Designing a nanobody against an RNA-binding S4 domain-containing protein

The target was an RNA-binding S4 domain-containing protein from Synechococcaceae.

Target sequence: MSAPPLELGLFLKWVAAVDTGGQAKLIIQDGQVLLNGVVETRRRKKLTLGDRITWRGRTWVVGDPLS

Starting nanobody, numbered sequentially along its chain: QVQLVESGGGLVQAGGSLRLSCAASGRTSSINAMGWFRQAPGKEREFVAAIILRSGGTYYADSVKGRFTISRDNAKNTVYLQMNSLKPEDTAVYYCAALVILPSGGGYRIYFYWGQGTQVTVSS

The two are predicted to dock like this:
């Protein structure tokens, strides 16, 4: 099993350099983020292996940290 | 693969200081950012601080700005969290984390590694 679940809001904080969970929360709740091609509005949505996150034209895929 | 080991946790009185360390090993040249999260009992894990290894840029949660400083040791793949003016609400398990971002086709793959955690307890 991989590391503890990475929530969508935490992911955005690290990758997008947003400095608060409030900013990440607003971005997600406004419908700006796609998860696997579908708008995701829940900031606490847990990411799993193979998930694709798209925001502002950038796409990230969650890889297996053990590979 | 990246392994992270935290140290430096303990019991301290309010107003005191502690310094946490996180040593990274394995494919450390692939690490784009390192940081700290914490989880108090009955609460969700929350972001504390991060450092972007290439630029040295730092980011902090509002609750710790001015009190906590994240830094790195360029020679040892180690990051530190200096925690000053500690308060009882800082009591938590502190987790080191590392983010690896690799190009993959027309996008990116991300890998997120966690340490085992180190307990910080701040008594009043």
């Amino acid at each position: 099993m991989s590391a503890p679940p990475l929530e969508l809001g935490l992911f955005l904080k690290w990758v997008a350099a947003v400095d608060t969970g409030g900013q990440a929360k607003l971005i997600i709740q406004d419908g700006q983020v796609l998860l696997n091609g579908v708008v995701e509005t829940r900031r606490r949505k847990k990411l799993t292996l193979g998930d694709r996150i798209t925001w502002r034209g950038r796409t990230w895929v969650v890889g297996d940290p053990l590979s | 693969q990246v392994q992270l080991v935290e140290s430096g946790g303990g019991l301290v009185q309010a107003g005191g200081s502690l310094r946490l360390s996180c040593a990274a090993s394995g494919r450390t040249s692939s690490i784009n950012a390192m940081g700290w999260f914490r989880q108090a009992p009955g609460k969700e894990r929350e972001f504390v601080a991060a450092i972007i290894l290439r630029s040295g840029g730092t980011y902090y949660a509002d609750s710790v700005k001015g009190r906590f400083t994240i830094s790195r040791d360029n020679a040892k793949n180690t990051v530190y969290l200096q925690m000053n003016s500690l308060k009882p609400e800082d009591t938590a398990v502190y987790y080191c984390a590392a983010l690896v971002i690799l190009p993959s086709g027309g996008g990116y793959r991300i890998y997120f590694y966690w340490g085992q955690g180190t307990q910080v307890t701040v008594s009043s």

All structures and outcomes here were computed predictions, and none was measured in a laboratory.

The first step was Y59M in the binder's CDR2, where tyrosine lay against the target's A17. The variant was predicted to bind about as well as the starting design, which remained the current lead. Methionine reached the target's L10, K13 and W14 instead, a trade of contacts that brought no evident advantage.

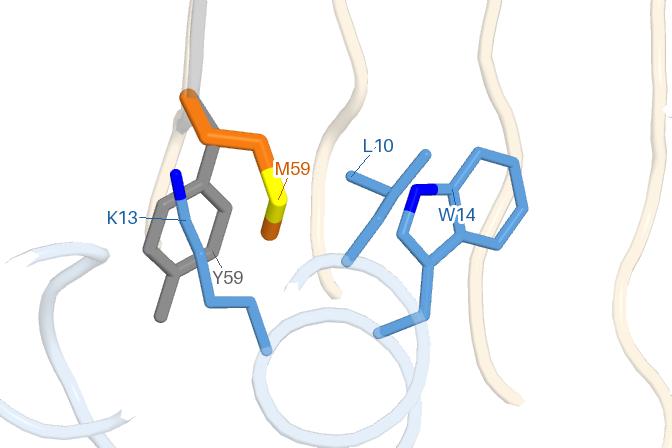
Y59M is shown near the target's L10, K13 and W14, with the old binder laid onto the new pose, the old side chain gray, the new one orange and target residues blue. In every panel, a dashed line is a polar contact in that particular model; some don't hold up in repeat predictions, and the text doesn't count them.

The second step, L99F, replaced a CDR3 leucine resting on the target's W14. It was predicted to impair binding and was discarded. No reliable arrangement of the complex emerged, so the explanation is tentative: a rigid phenyl ring may have been too bulky beside the tryptophan.

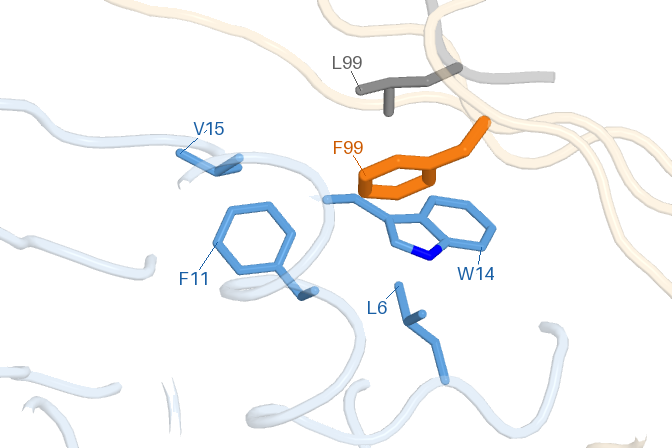
L99F is shown with the target's L6, F11, W14 and V15.

Next came M34K in CDR1 with F112W in CDR3. The methionine only grazed the target's W14, while the phenylalanine touched both L6 and W14. The pair came out level in the prediction and was not kept. Lysine stayed peripheral, and tryptophan preserved the old contacts while gaining a backbone hydrogen bond to the target's L66. The binder's Q1 lost its hold on that same residue, perhaps cancelling the gain.

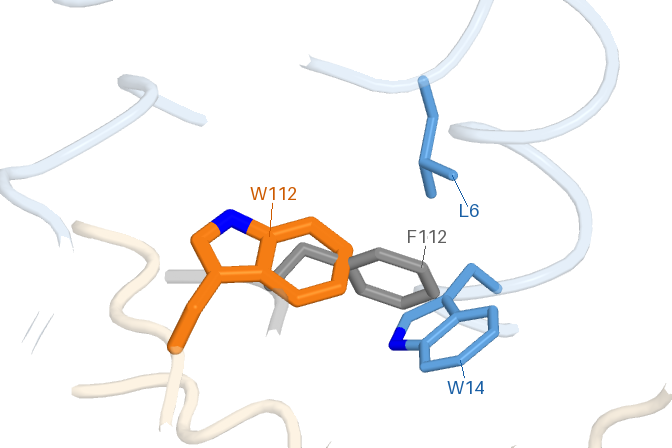
F112W is shown with the target's L6 and W14.

The fourth step combined A33S in CDR1 with I110E in CDR3. Alanine touched the target's W14; isoleucine sat against F11, W60 and V62, with its backbone hydrogen-bonded to V61 and G63. By the model, this variant was less likely to bind, and it was dropped. Its placement on the target was uncertain. Burying a carboxylate among nonpolar groups is costly, which makes glutamate the likelier cause, although serine may have contributed.

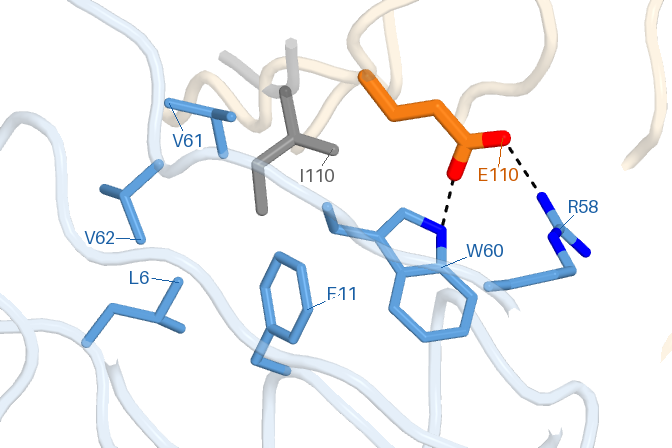
I110E is shown with the target's F11, W60, V62 and nearby residues.

Y111L then replaced a CDR3 tyrosine lying over the target's G63 and D64. Predicted binding hardly changed, and the current lead stood. Leucine touched G63 and P65, suggesting that this loop could accept a nonaromatic partner.

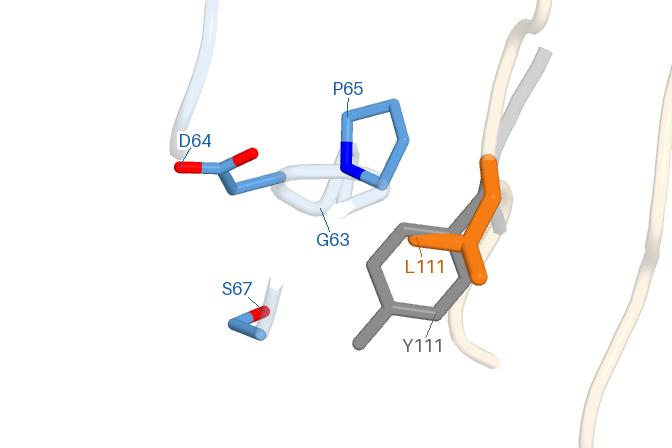
Y111L is shown with the target's G63, D64, P65 and S67.

The sixth step, I110V, shortened the binder side chain that met the target's F11, W60 and V62. This design was predicted to bind better and became the current lead. Valine retained the backbone hydrogen bonds and the contacts with F11 and W60, but exchanged V62 for V15. Both residues are nonpolar and beta-branched, well suited to strand pairing, and the contacts did not clearly explain the gain.

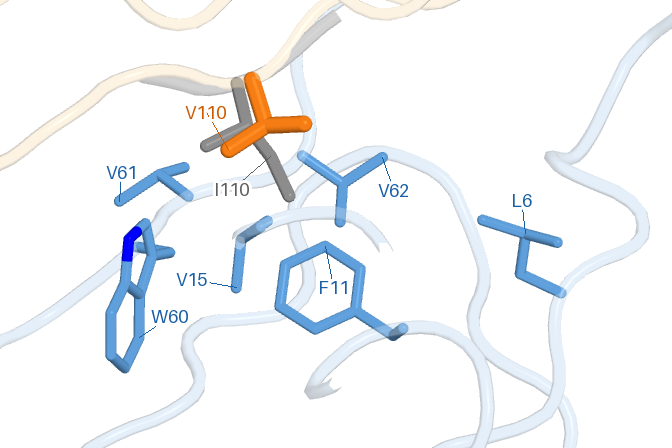
I110V is shown with the target's F11, V15, W60, V62 and nearby residues.

R109H changed the neighboring CDR3 arginine, which rested on the target's V61. The result was equivalent by the score and was set aside. Histidine also touched V61, so arginine's length and charge appeared dispensable.

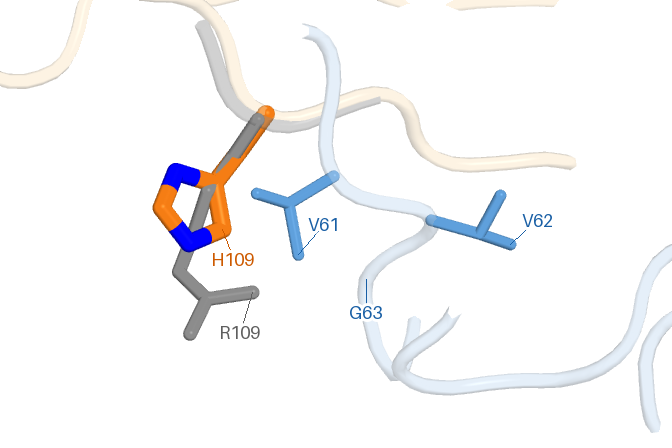
R109H is shown with the target's V61, V62 and G63.

The eighth step paired R109I with F112M. Arginine contacted the target's V61, and phenylalanine by now touched P4, L6 and W14. The pair came out ahead in the prediction, and both replacements entered the current lead. Isoleucine lay against G63, while methionine kept L6 and W14. Isoleucine may have favored the extended backbone, and flexible methionine may have fitted the nonpolar surface more easily, but their contributions were not separated.

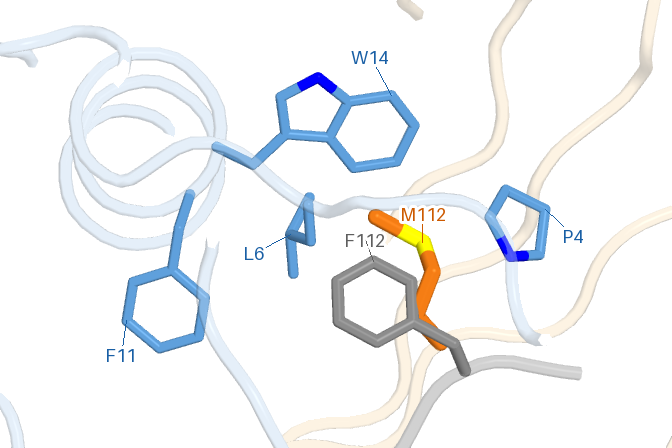
F112M is shown with the target's P4, L6, F11 and W14.

I109V and Y113K followed, both in CDR3, where isoleucine touched the target's G63 and tyrosine covered P65. The variant was predicted to bind far worse and was rejected. Valine only brushed V61 and G63, and lysine made little contact with P65. Aromatic rings stack well on proline, so losing the tyrosine was a plausible cause, though the shorter residue at 109 could have shared responsibility.

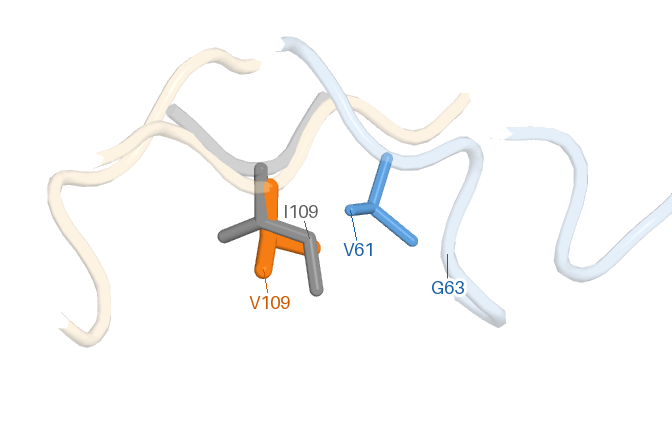
I109V is shown with the target's V61 and G63.

The tenth step introduced A50L in CDR2 and G107I in CDR3. Alanine touched the target's W14, and glycine scarcely reached T59. Together they were predicted to improve binding, and both were carried forward. Leucine contacted K13 as well as W14, and isoleucine settled on T59. The binder's I52 also gained the target's A16, and its Y59 formed hydrogen bonds to the backbone of V18 and D19. The benefit may have come from added packing, from these indirect changes, or from both.

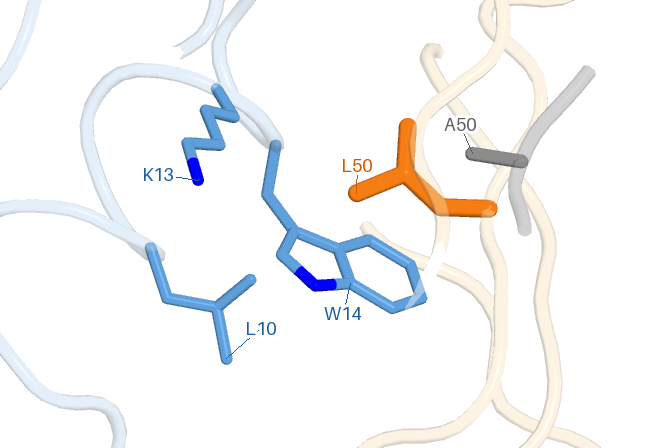
A50L is shown with the target's L10, K13 and W14.

G57I then replaced a CDR2 glycine that had no persistent contact with the target. The design was superior by the score and became the current lead. Isoleucine reached the target's D19. Since it cannot pair with a charge, it probably helped by covering the carbon-bearing part of that residue and extending the interface.

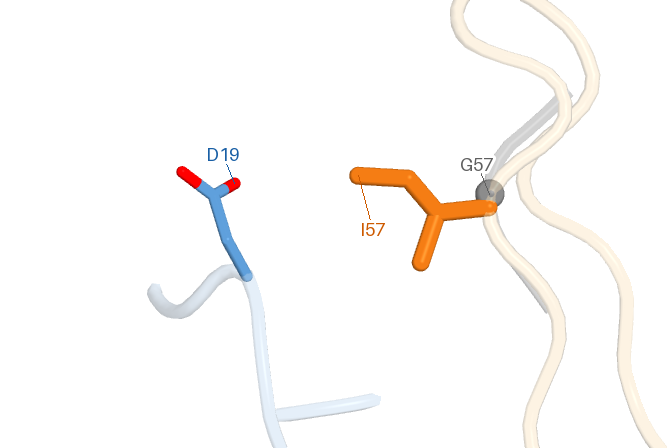
G57I is shown with the target's D19.

The twelfth step joined G35P in CDR1 to Y111F. Glycine made only a glancing contact with the target's W14, and tyrosine spanned G63, D64 and P65. This variant fell far behind in the prediction and was discarded. Proline pressed on W14, phenylalanine lost P65, and the binder shifted. Its N32 lost a hydrogen bond to the backbone of W14, and its A33 lost contact with that residue. Since leucine had been tolerated at 111, backbone distortion by proline seemed the likelier cause.

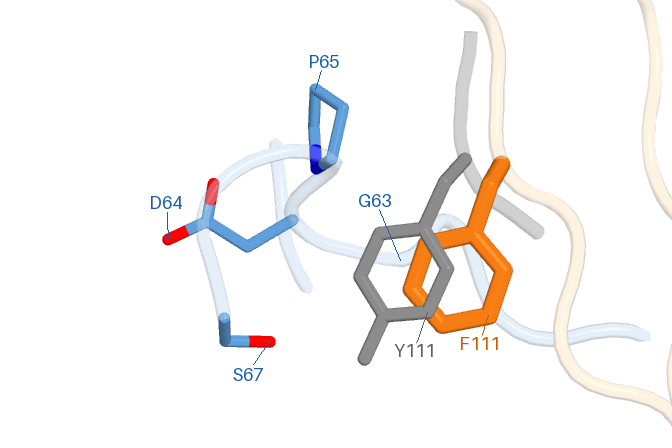
Y111F is shown with the target's G63, D64, P65 and S67.

Next, I101Y accompanied Y111Q in CDR3. Isoleucine rested on the target's V15, and tyrosine lay along G63 to P65. The pair was predicted to impair binding and was not kept. The new tyrosine still touched V15, but glutamine only skimmed D64, and the binder's Y113 lost P65. Poorer coverage of this target loop offered a reasonable explanation, although I101Y was not tested alone.

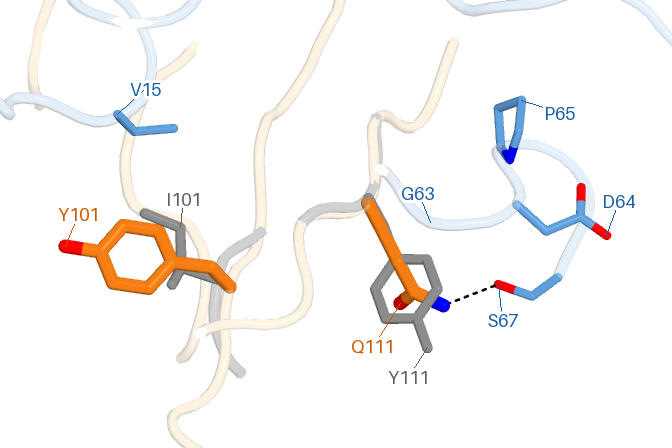
Y111Q and I101Y are shown with the target's V15, G63, D64, P65 and S67.

V110I restored the original residue where the binder's valine touched the target's F11, V15 and W60. The design was predicted to bind about equally well, and valine stayed. Isoleucine again contacted V62 in place of V15, with the backbone bonds intact. Valine's earlier advantage therefore seemed to depend on the rest of the design.

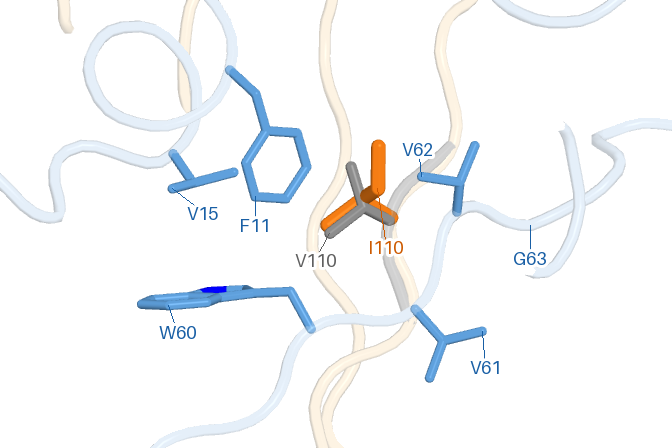
V110I is shown with the target's F11, V15, W60, V62 and nearby residues.

The fifteenth step combined I57G and I107T, replacing isoleucines that touched the target's D19 and T59, respectively. It was inferior by the score, so both isoleucines remained. Threonine still met T59, whereas glycine lost D19. This agreed with the earlier gain from G57I alone, though a cost from threonine could not be excluded.

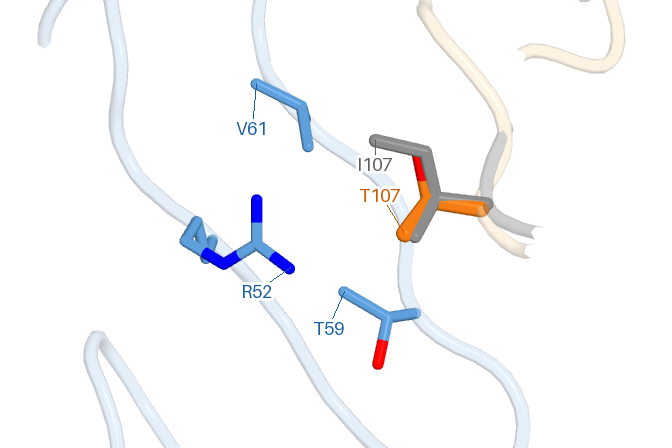
I107T is shown with the target's R52, T59 and V61.

L50A was then tried with Y108D in CDR3. Leucine touched the target's W14; tyrosine lay against R58 and W60 and formed backbone hydrogen bonds with T59 and V61. By the model, binding was about as likely as before, and the current lead was unchanged. Alanine still reached W14, and aspartate kept W60 and the backbone bonds but lost R58. Unless opposing effects cancelled, neither larger side chain was essential.

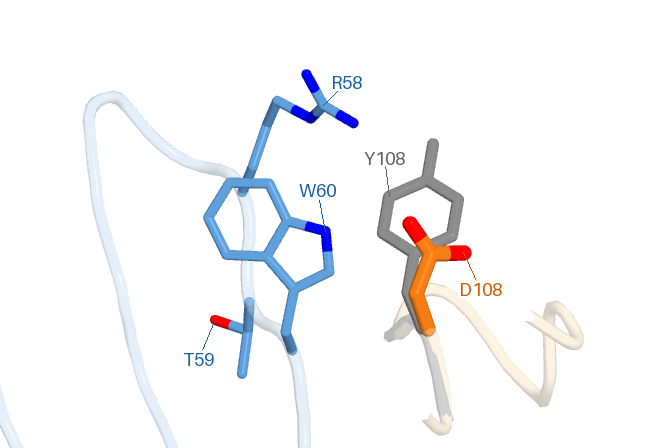
Y108D is shown with the target's R58, T59 and W60.

L99V shortened the binder's leucine that contacted the target's W14 and V15. It came out even in the prediction and was not adopted. Valine kept W14 but lost V15. Taken with L99F, this suggested that the site tolerated a smaller aliphatic residue more readily than an aromatic ring.

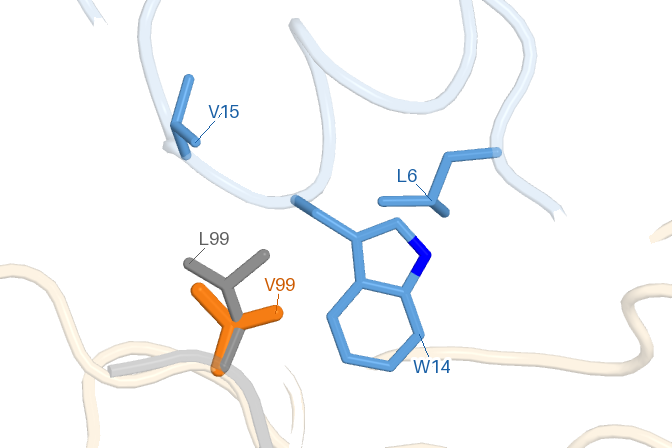
L99V is shown with the target's L6, W14 and V15.

The best design overall arose in the eleventh step and carried A50L, G57I, G107I, R109I, I110V and F112M. It was predicted to bind far better than the starting nanobody, with a confidently modelled interface.

Final sequence: QVQLVESGGGLVQAGGSLRLSCAASGRTSSINAMGWFRQAPGKEREFVALIILRSGITYYADSVKGRFTISRDNAKNTVYLQMNSLKPEDTAVYYCAALVILPSGGIYIVYMYWGQGTQVTVSS

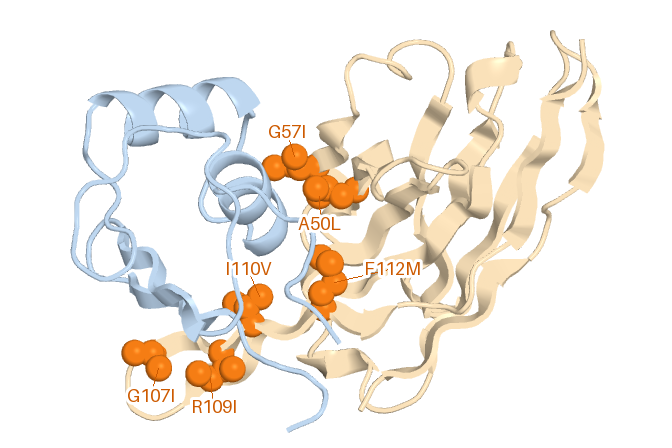
The final complex is shown with the target pale blue, the binder pale orange and the side chains that differ from the start as orange spheres.

For this target, the predictions favored nonpolar packing around the helical residue W14, supplied by the binder's A33, F37, F47, L50, L99 and M112. They also favored backbone pairing of binder positions 108 and 110 with the target's T59, V61 and G63. Position 110 suited valine or isoleucine facing F11 and W60, whereas the backbone seemed to matter more than the side chain at 108. Isoleucine at 57, against the target's D19, helped by itself, while isoleucines at 107 and 109 and methionine at 112 arrived in favorable pairs. The target's G63 to P65 loop appeared best served by tyrosine or leucine at binder position 111 and tyrosine at 113.

The predictions argued against phenylalanine at binder position 99. Less certainly, because each came with another replacement, they disfavored glutamate at 110, proline at 35, glutamine at 111 and lysine at 113.